The target was a DUF4258 domain-containing protein from Bacillales.

Target sequence: MTTDKVLVVLKKSHELNKLKQAVTGEKGAIIAGRHTKERYSTRGYFENDISSCLLTGEIVEIKEGYNSRYKKTCRNLTVEGVDEDGNYIICIFSEISKRKNIYNVVTLMPPCDRKRFGKLVA

Starting minibinder sequence: SKKKVKKRLKELAKNKDVSESNREYLEIMVSALEDDDDDTIIFFNSKRRSGLEGFLLFGIKNKDATDEERRIFLEMLKDAQ

Folding the sequences together gives this model.
């Protein structure tokens, strides 16, 4: 593993710890608004799946994007983990305050790899 | 009344005397509650809380908040229950 790859792994581990601190309430908070709740509830996801994803998962992408609700450019962090039912899940968070360690839930969705989800349907 | 508390929060967010420490937080809180959605969820101490209650509790725990700001948030929390 190269020095650059080790630094990327350490950065993602640090950022995941910040998300874990927010979801547990140790430092910061995670907010899920009504419209976001309605969308992921339609897919059968619940708030406990967010906690499960963060506690079991890894950051797979960090990318800047405009957040229209909070009207600012935010880092968006994509986490892949396992939901409460043991299925793979992707959670996307927008870092709306770095100083206060506050994140907003953007979406919950299945991973793009349809082969994983094909095995979970009985 | 939660409706009264939401209005008071919006007025407080416009108040120039609010500390820098709480100004960003109040703006986030107002934006999160803009749709009159009491079902906004905040994770606080691993517990699901309503957005209004969670925001008020988070503001009370802000170590940089003034005593007056904490008192106002506590009063709002009592009125929202």
């Amino acid at each position: 593993m190269t020095t650059d790859k080790v630094l990327v792994v350490l950065k993602k581990s640090h950022e995941l710890n910040k998300l874990k601190q927010a979801v547990t309430g140790e430092k910061g908070a995670i907010i899920a608004g009504r419209h976001t709740k309605e969308r992921y509830s339609t897919r059968g996801y619940f708030e406990n799946d967010i906690s499960s994803c963060l506690l079991t998962g890894e950051i797979v992408e960090i990318k800047e994007g405009y957040n229209s609700r909070y009207k600012k450019t935010c880092r968006n962090l994509t986490v892949e983990g396992v939901d409460e039912d043991g299925n793979y899940i992707i959670c996307i968070f927008s870092e709306i305050s770095k100083r206060k360690n506050i994140y907003n839930v953007v979406t919950l969705m299945p991973p793009c790899d349809r082969k994983r989800f094909g095995k979970l349907v009985a | 009344s939660k409706k009264k508390v939401k209005k008071r929060l919006k007025e407080l967010a416009k108040n120039k005397d609010v500390s820098e420490s709480n100004r960003e937080y109040l703006e986030i809180m107002v934006s999160a509650l803009e749709d009159d959605d009491d079902d906004t969820i905040i994770f606080f101490n691993s517990k699901r809380r309503s957005g209004l209650e969670g925001f008020l509790l988070f503001g009370i725990k802000n170590k940089d908040a003034t005593d007056e700001e904490r008192r106002i948030f506590l009063e709002m929390l009592k009125d929202a229950q």

All structures and effects on binding were predicted by computation, not measured.

## Step 1: D39A, F55W

Together, the binder edits D39A and F55W were predicted to be deleterious. In the starting design, loop residue Asp39 made a backbone hydrogen bond to target Lys37, and Phe55 in helix 3 rested on target Ile31. The variant could not be placed reliably, so the cause was unclear, and the start remained the current lead.

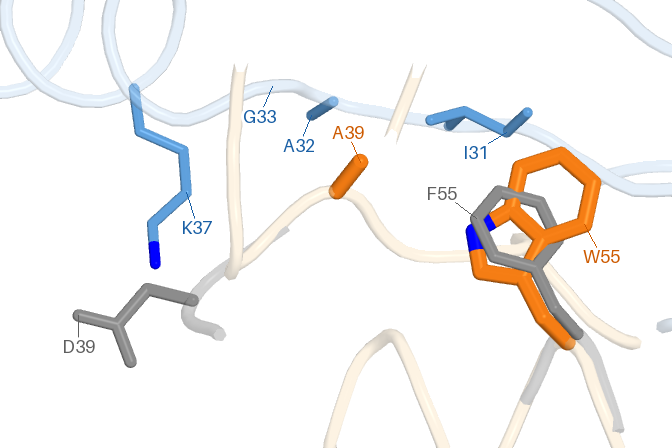
D39A and F55W laid onto the earlier pose near target Ile31 and Lys37, with old side chains gray, new ones orange and target residues blue. Here and below, any dashes link polar atoms that lie close in one sampled model; only those that persist from model to model count as bonds in the text.

## Step 2: F43L

F43L lowered predicted affinity and was dropped. In the binder's strand 1, Phe43 lay against target Val23, Ile30 and Glu47. The smaller leucine may have filled that space less well in this design, though its placement was uncertain.

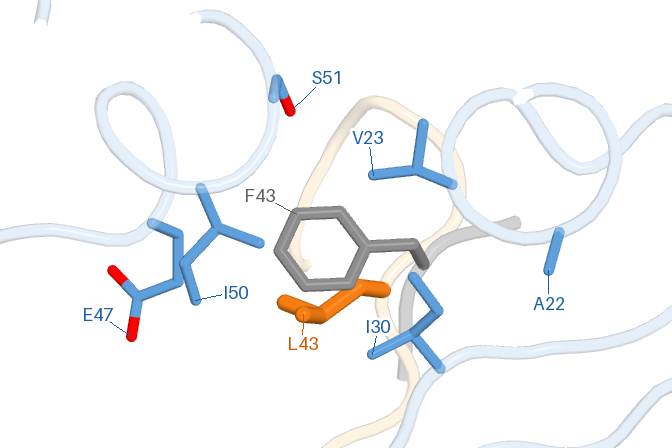
F43L beside target Val23, Ile30 and Glu47.

## Step 3: F44H

With F44H, the design was less likely to bind, by the model, and the current lead stood. Phe44 in strand 1 had only grazed target Thr24 and Gly25, and the variant had no dependable pose, so contacts did not explain the loss.

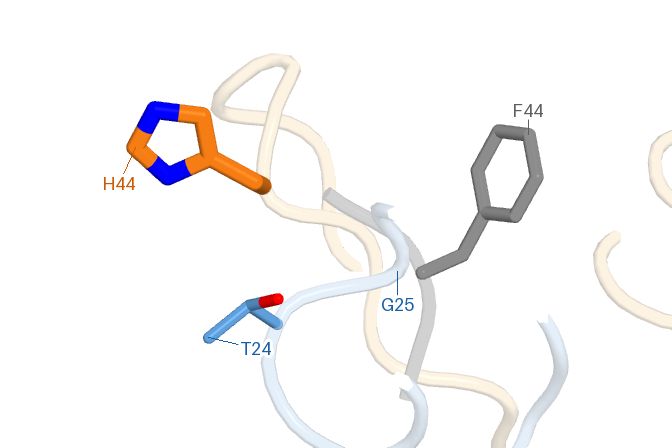
F44H laid onto the earlier pose near target Thr24 and Gly25.

## Step 4: I28Q, D35E, F43N

Predicted affinity was lower with I28Q, D35E and F43N, which were discarded. Binder Ile28 (helix 2) and Asp35 (a loop) had touched the target only lightly, whereas Phe43 covered target Val23 and Ile30. Polar asparagine may suit that patch poorly, but the edits were not separated and the new contacts were uncertain.

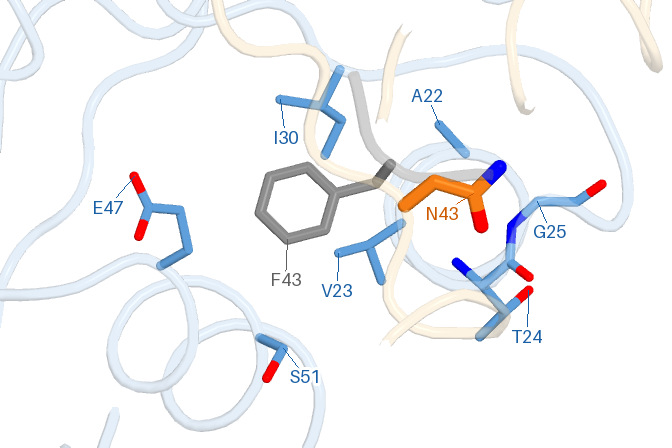
F43N with target Val23, Ile30 and Glu47.

## Step 5: I28L, S31D, F43M

The combination of I28L, S31D and F43M was predicted to be deleterious and was not kept. It reshaped two hydrophobic side chains and put a charge in place of Ser31, which had leaned from helix 2 onto target Tyr70. No trustworthy pose emerged to suggest which edit mattered.

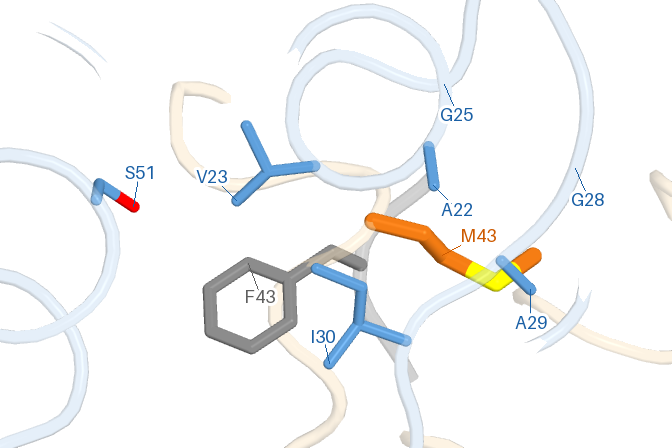
F43M near target Val23, Ala29 and Ile30.

## Step 6: S31Y

S31Y raised predicted affinity, and the variant became the current lead. Binder Ser31 had contacted target Tyr70 and made a backbone hydrogen bond to target Arg69. Tyrosine gave up that bond but lay against both Tyr70 and Lys71 of the target, its ring probably burying more surface. Helix 2 also gained packing against target Arg99 and Lys100, although binder Asn62 lost its hydrogen bond to the latter.

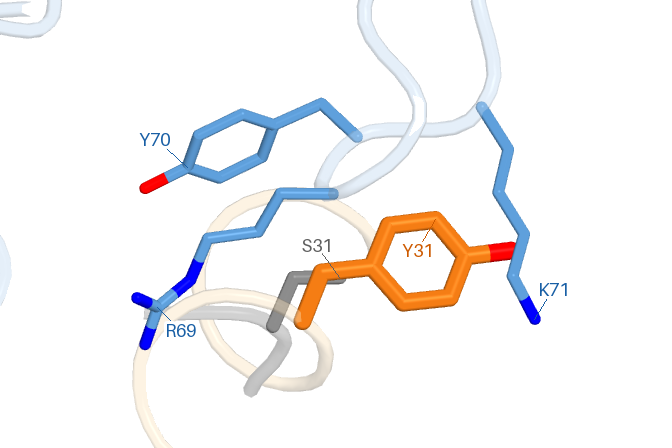
S31Y beside target Arg69, Tyr70 and Lys71.

## Step 7: F43L, F44H, F58I

F43L, F44H and F58I made the design far less likely to bind, by the model, and were rejected. Binder Phe43 had covered the patch around target Ile30, Phe44 met target Ala29, and Phe58 in helix 3 spanned target Gly28, Ala29, Lys100 and Ile102. Replacing all three plausibly removed too much hydrophobic packing, though the variant could not be positioned with confidence.

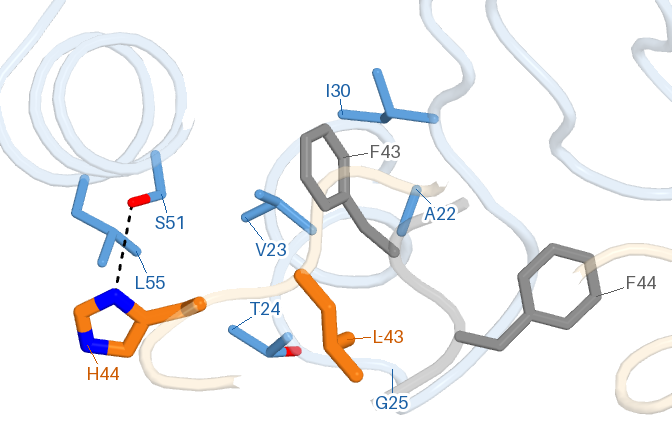
F43L and F44H near target Val23, Gly25 and Ile30.

## Step 8: Y25F, I28T

Predicted affinity was much lower after Y25F and I28T, and neither was retained. In helix 2, Tyr25 had rested on target Lys100 and Ile102, and Ile28 on target Tyr70 and Ile96. With no reliable new pose, either the missing hydroxyl or the smaller, more polar threonine could have been responsible.

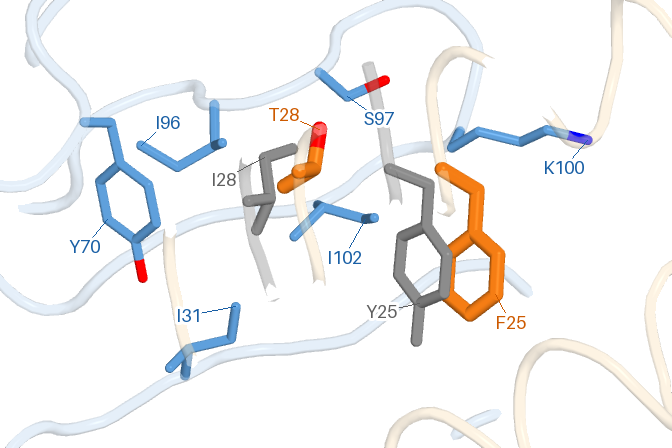
I28T and Y25F with target Tyr70, Ile96, Lys100 and Ile102.

## Step 9: I28V, F43M, F58T

I28V, F43M and F58T were predicted to be strongly deleterious, leaving the current lead unchanged. The edits shrank binder side chains that had met target Ile96, Ile30 and Ile102, respectively. Lost nonpolar contact was a likely cause, but the new arrangement was unresolved.

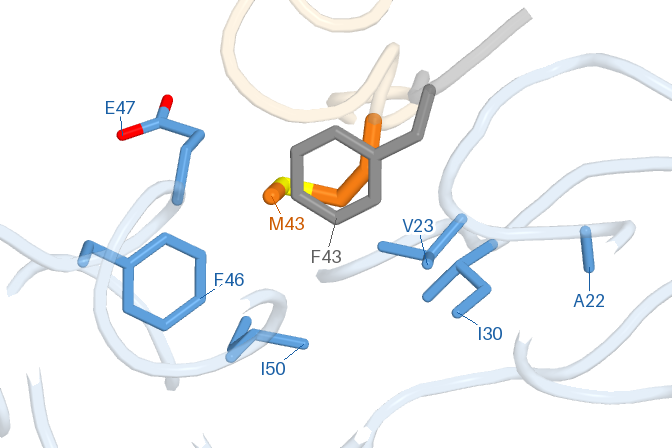
F43M among target Val23, Ile30, Glu47 and Ile50.

## Step 10: E34Q, S46G

Predicted affinity was much higher with E34Q and S46G, and both were carried forward. Neither binder loop position had held a steady target contact. Gln34 now brushed target Arg69, which also formed a salt bridge with binder Asp37, and Gly46 made a main-chain hydrogen bond with target Val23. Glycine's flexibility may have permitted that approach, although neither edit was tested alone.

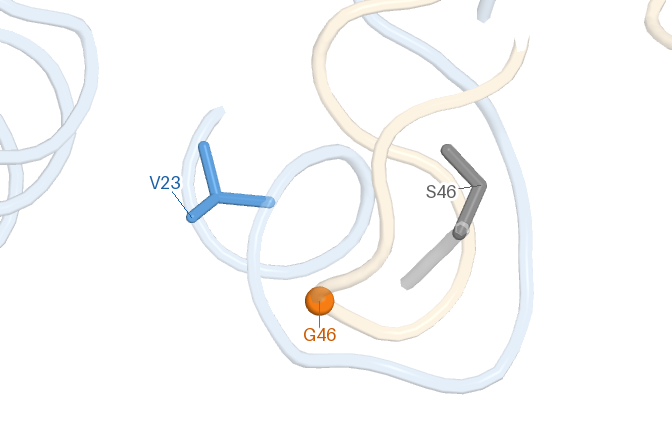
S46G beside target Val23, with the old binder laid onto the new pose.

## Step 11: S21W, I42L

The variant bearing S21W and I42L was far less likely to bind, by the model, and was set aside. In helix 2, Trp21 lost serine's hydrogen bond to target Arg99 but reached target Lys100. In strand 1, Ile42 had paired with the backbone of target Ile30, whereas Leu42 only skimmed the surface. Beta-branched residues favor strands, so leucine may have loosened this pairing.

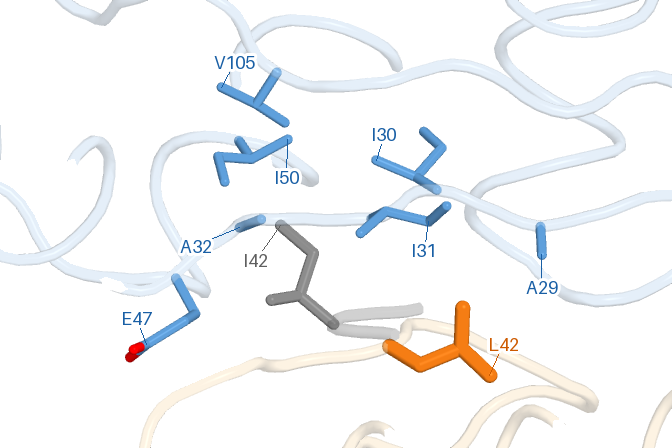
I42L near target Ile30, Ile31, Ala32 and Glu47.

## Step 12: N22A, I41T, F44H

N22A, I41T and F44H were jointly predicted to be beneficial and entered the current lead. Binder position 22 had no stable target contact before or after. In strand 1, glancing contacts gave way to polar bonds: Thr41 paired with the backbone of target Ala32 and hydrogen-bonded to target Lys37, while His44 lay on target Glu26 and bonded to the backbone of target Gly28. Since F44H alone had been unfavorable in step 3, its effect may have depended on the surrounding sequence or been outweighed here.

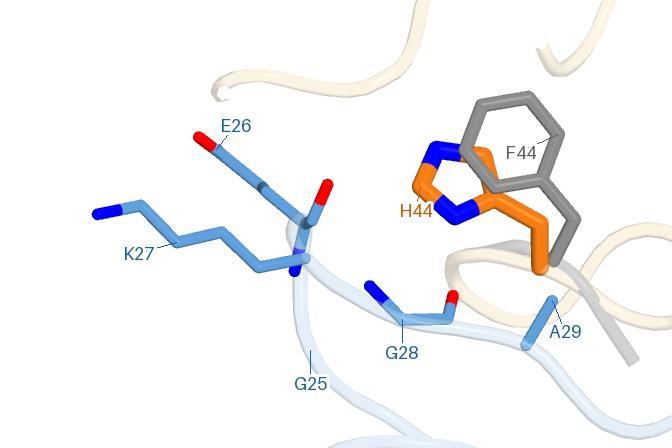
F44H beside target Glu26 and Gly28.

## Step 13: T40A, F43L

With T40A and F43L, the design was more likely to bind, by the model, and both were kept. Loop residue Thr40 had sat against target Gly33, which Ala40 touched only lightly. Binder Leu43 preserved the packing and backbone bond with target Ile30 but lost contact with target Glu47.

The gain may have been indirect, as binder Tyr31 and Asp37 regained hydrogen bonds to target Arg69 and Arg34, respectively. Unlike in step 2, leucine was accommodated, perhaps because neighboring residues now anchored the strand.

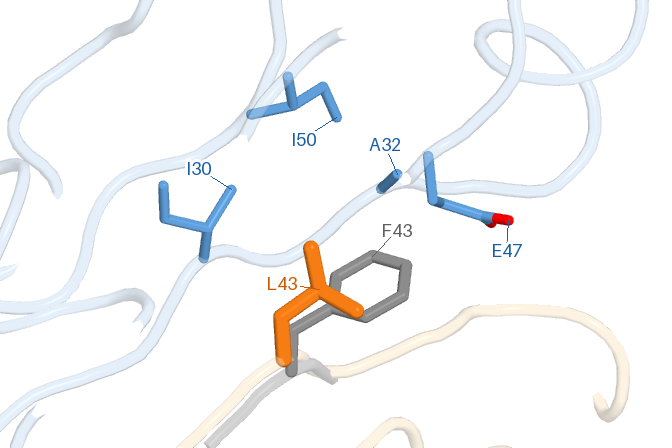
F43L with target Ile30, Ala32, Glu47 and Ile50.

## Step 14: L43I

L43I was predicted to be neutral, so the current lead kept leucine. Binder Ile43 maintained the backbone bond with target Ile30 while its packing moved from that residue to target Glu47, apparently an even trade.

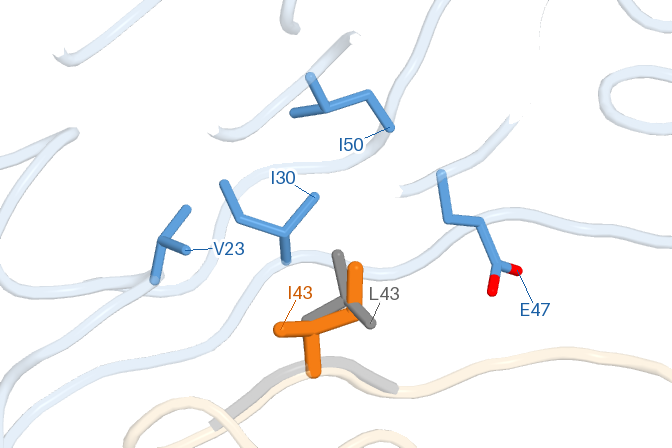
L43I near target Ile30 and Glu47.

## Step 15: I28Q

I28Q sharply lowered predicted affinity and was discarded. Binder Ile28 had nestled against target Ile96, whereas glutamine found no lasting partner. Further along helix 2, Glu20 and Ser21 lost their contacts with target Arg99 and Lys100, suggesting that the hydrophobic contact helped seat the helix.

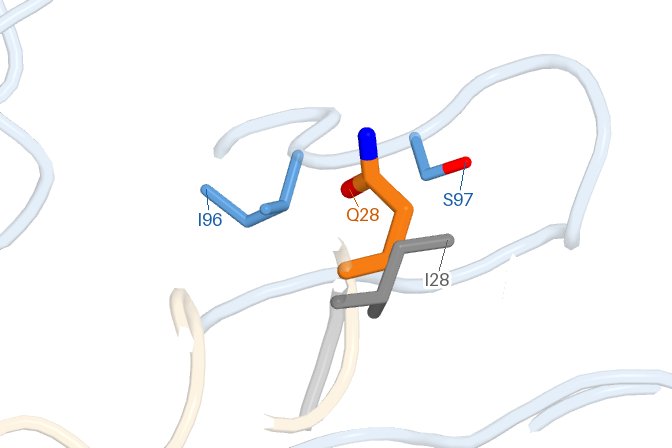
I28Q near target Ile96 and Ser97, with the old binder laid onto the new pose.

## Step 16: Q34N, T41V, N45L

As a set, Q34N, T41V and N45L were predicted to be strongly deleterious and were not adopted. Binder Asn34 lost a faint contact with target Arg69. Val41 kept its backbone pairing but lacked the hydroxyl with which Thr41 had by then bonded to target Glu47. Loop residue 45 moved from target Gly25 and Glu26 to target Val23, Thr24 and Ser51, and binder Asp37 lost its salt bridge. These polar losses may have added up.

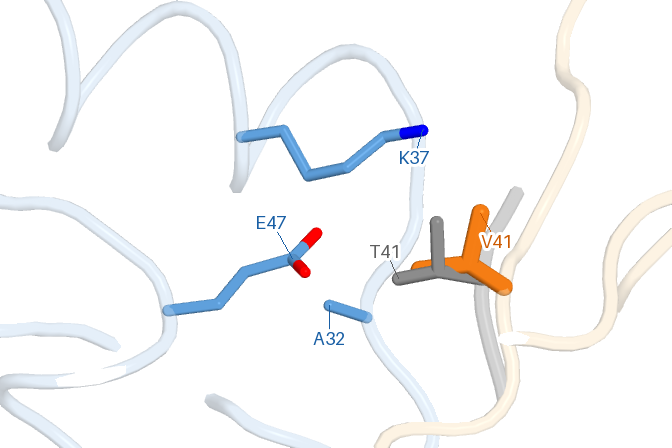
T41V with target Ala32, Lys37 and Glu47.

## Step 17: E24K, F55H, F58M

Predicted affinity was lower for E24K, F55H and F58M, and the current lead stayed. Glu24 in helix 2 had hydrogen-bonded to target Ser97 and formed a salt bridge with target Arg99, whereas Lys24 merely brushed target Glu26. In helix 3, neither replacement kept the phenylalanines' packing around target Ile31 and Ile102. Charge reversal and lost packing could both have contributed.

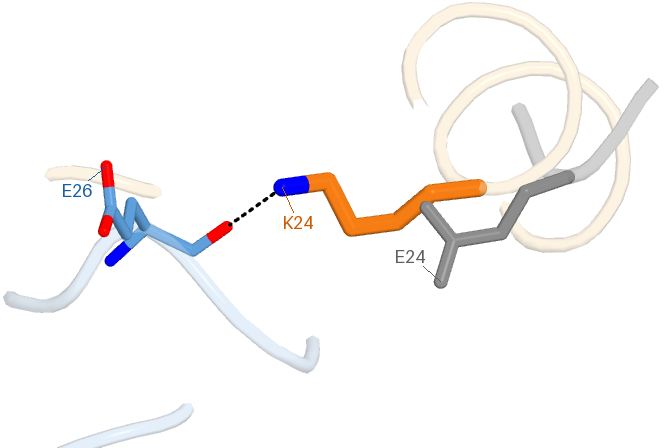
E24K near target Glu26, with the old binder laid onto the new pose.

## Step 18: E24Q, D37E, N45E

E24Q, D37E and N45E left the design far less likely to bind, by the model, and were dropped. Binder Gln24 lost the bonds to target Ser97 and Arg99, Glu37 preserved aspartate's polar contacts, and Glu45 sat close to the like-charged target Glu26. The binder also shifted on the target, possibly reflecting poorer charge matching.

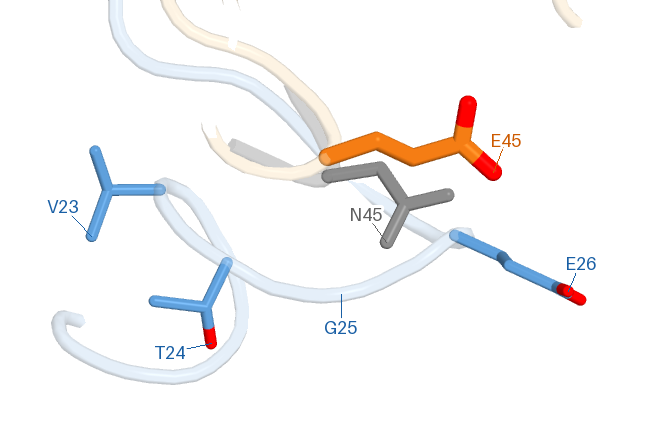
N45E beside target Val23, Gly25 and Glu26.

## Final design

The best design came from step 13 and carried N22A, S31Y, E34Q, T40A, I41T, F43L, F44H and S46G. Its interface was confidently modelled, and its predicted affinity was far higher than that of the start.

Final sequence: SKKKVKKRLKELAKNKDVSESAREYLEIMVYALQDDDDDATILHNGKRRSGLEGFLLFGIKNKDATDEERRIFLEMLKDAQ

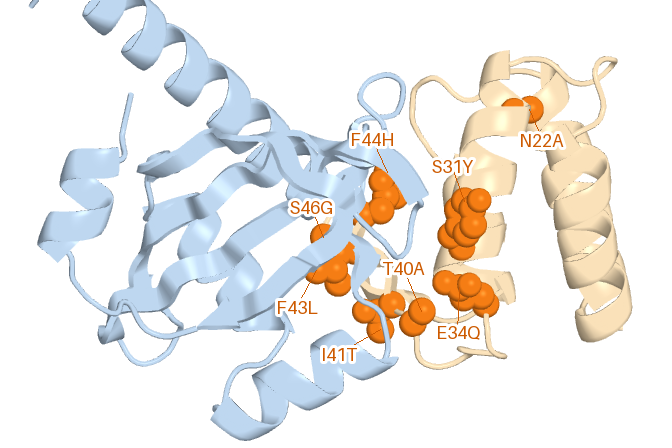
The final complex, with the target pale blue, the binder pale orange and side chains that differ from the start as orange spheres.

## What the target wanted

The predictions favored a binder strand and loop, positions 41 to 46, whose backbone paired with target Ala32, Ile30, Gly25 and Val23. The preferred combination had threonine at 41, isoleucine at 42, histidine at 44, asparagine at 45 and glycine at 46, although these preferences came from grouped edits. Position 43 suited a hydrophobic residue, with leucine or isoleucine sufficient in the later designs.

On the binder's helices, single edits supported tyrosine at 31 against target Tyr70 and Lys71, and hydrophobic isoleucine at 28 against target Ile96. Less directly, the predictions favored keeping binder Tyr25, Phe55 and Phe58 over target Ile31 and Ile102, and acids at 20, 24 and 37 facing target Arg99 or Arg69. They disfavored a polar residue at 28, shrinking several hydrophobic contacts at once, and combinations that removed the acid at 24 or placed one at 45 beside target Glu26.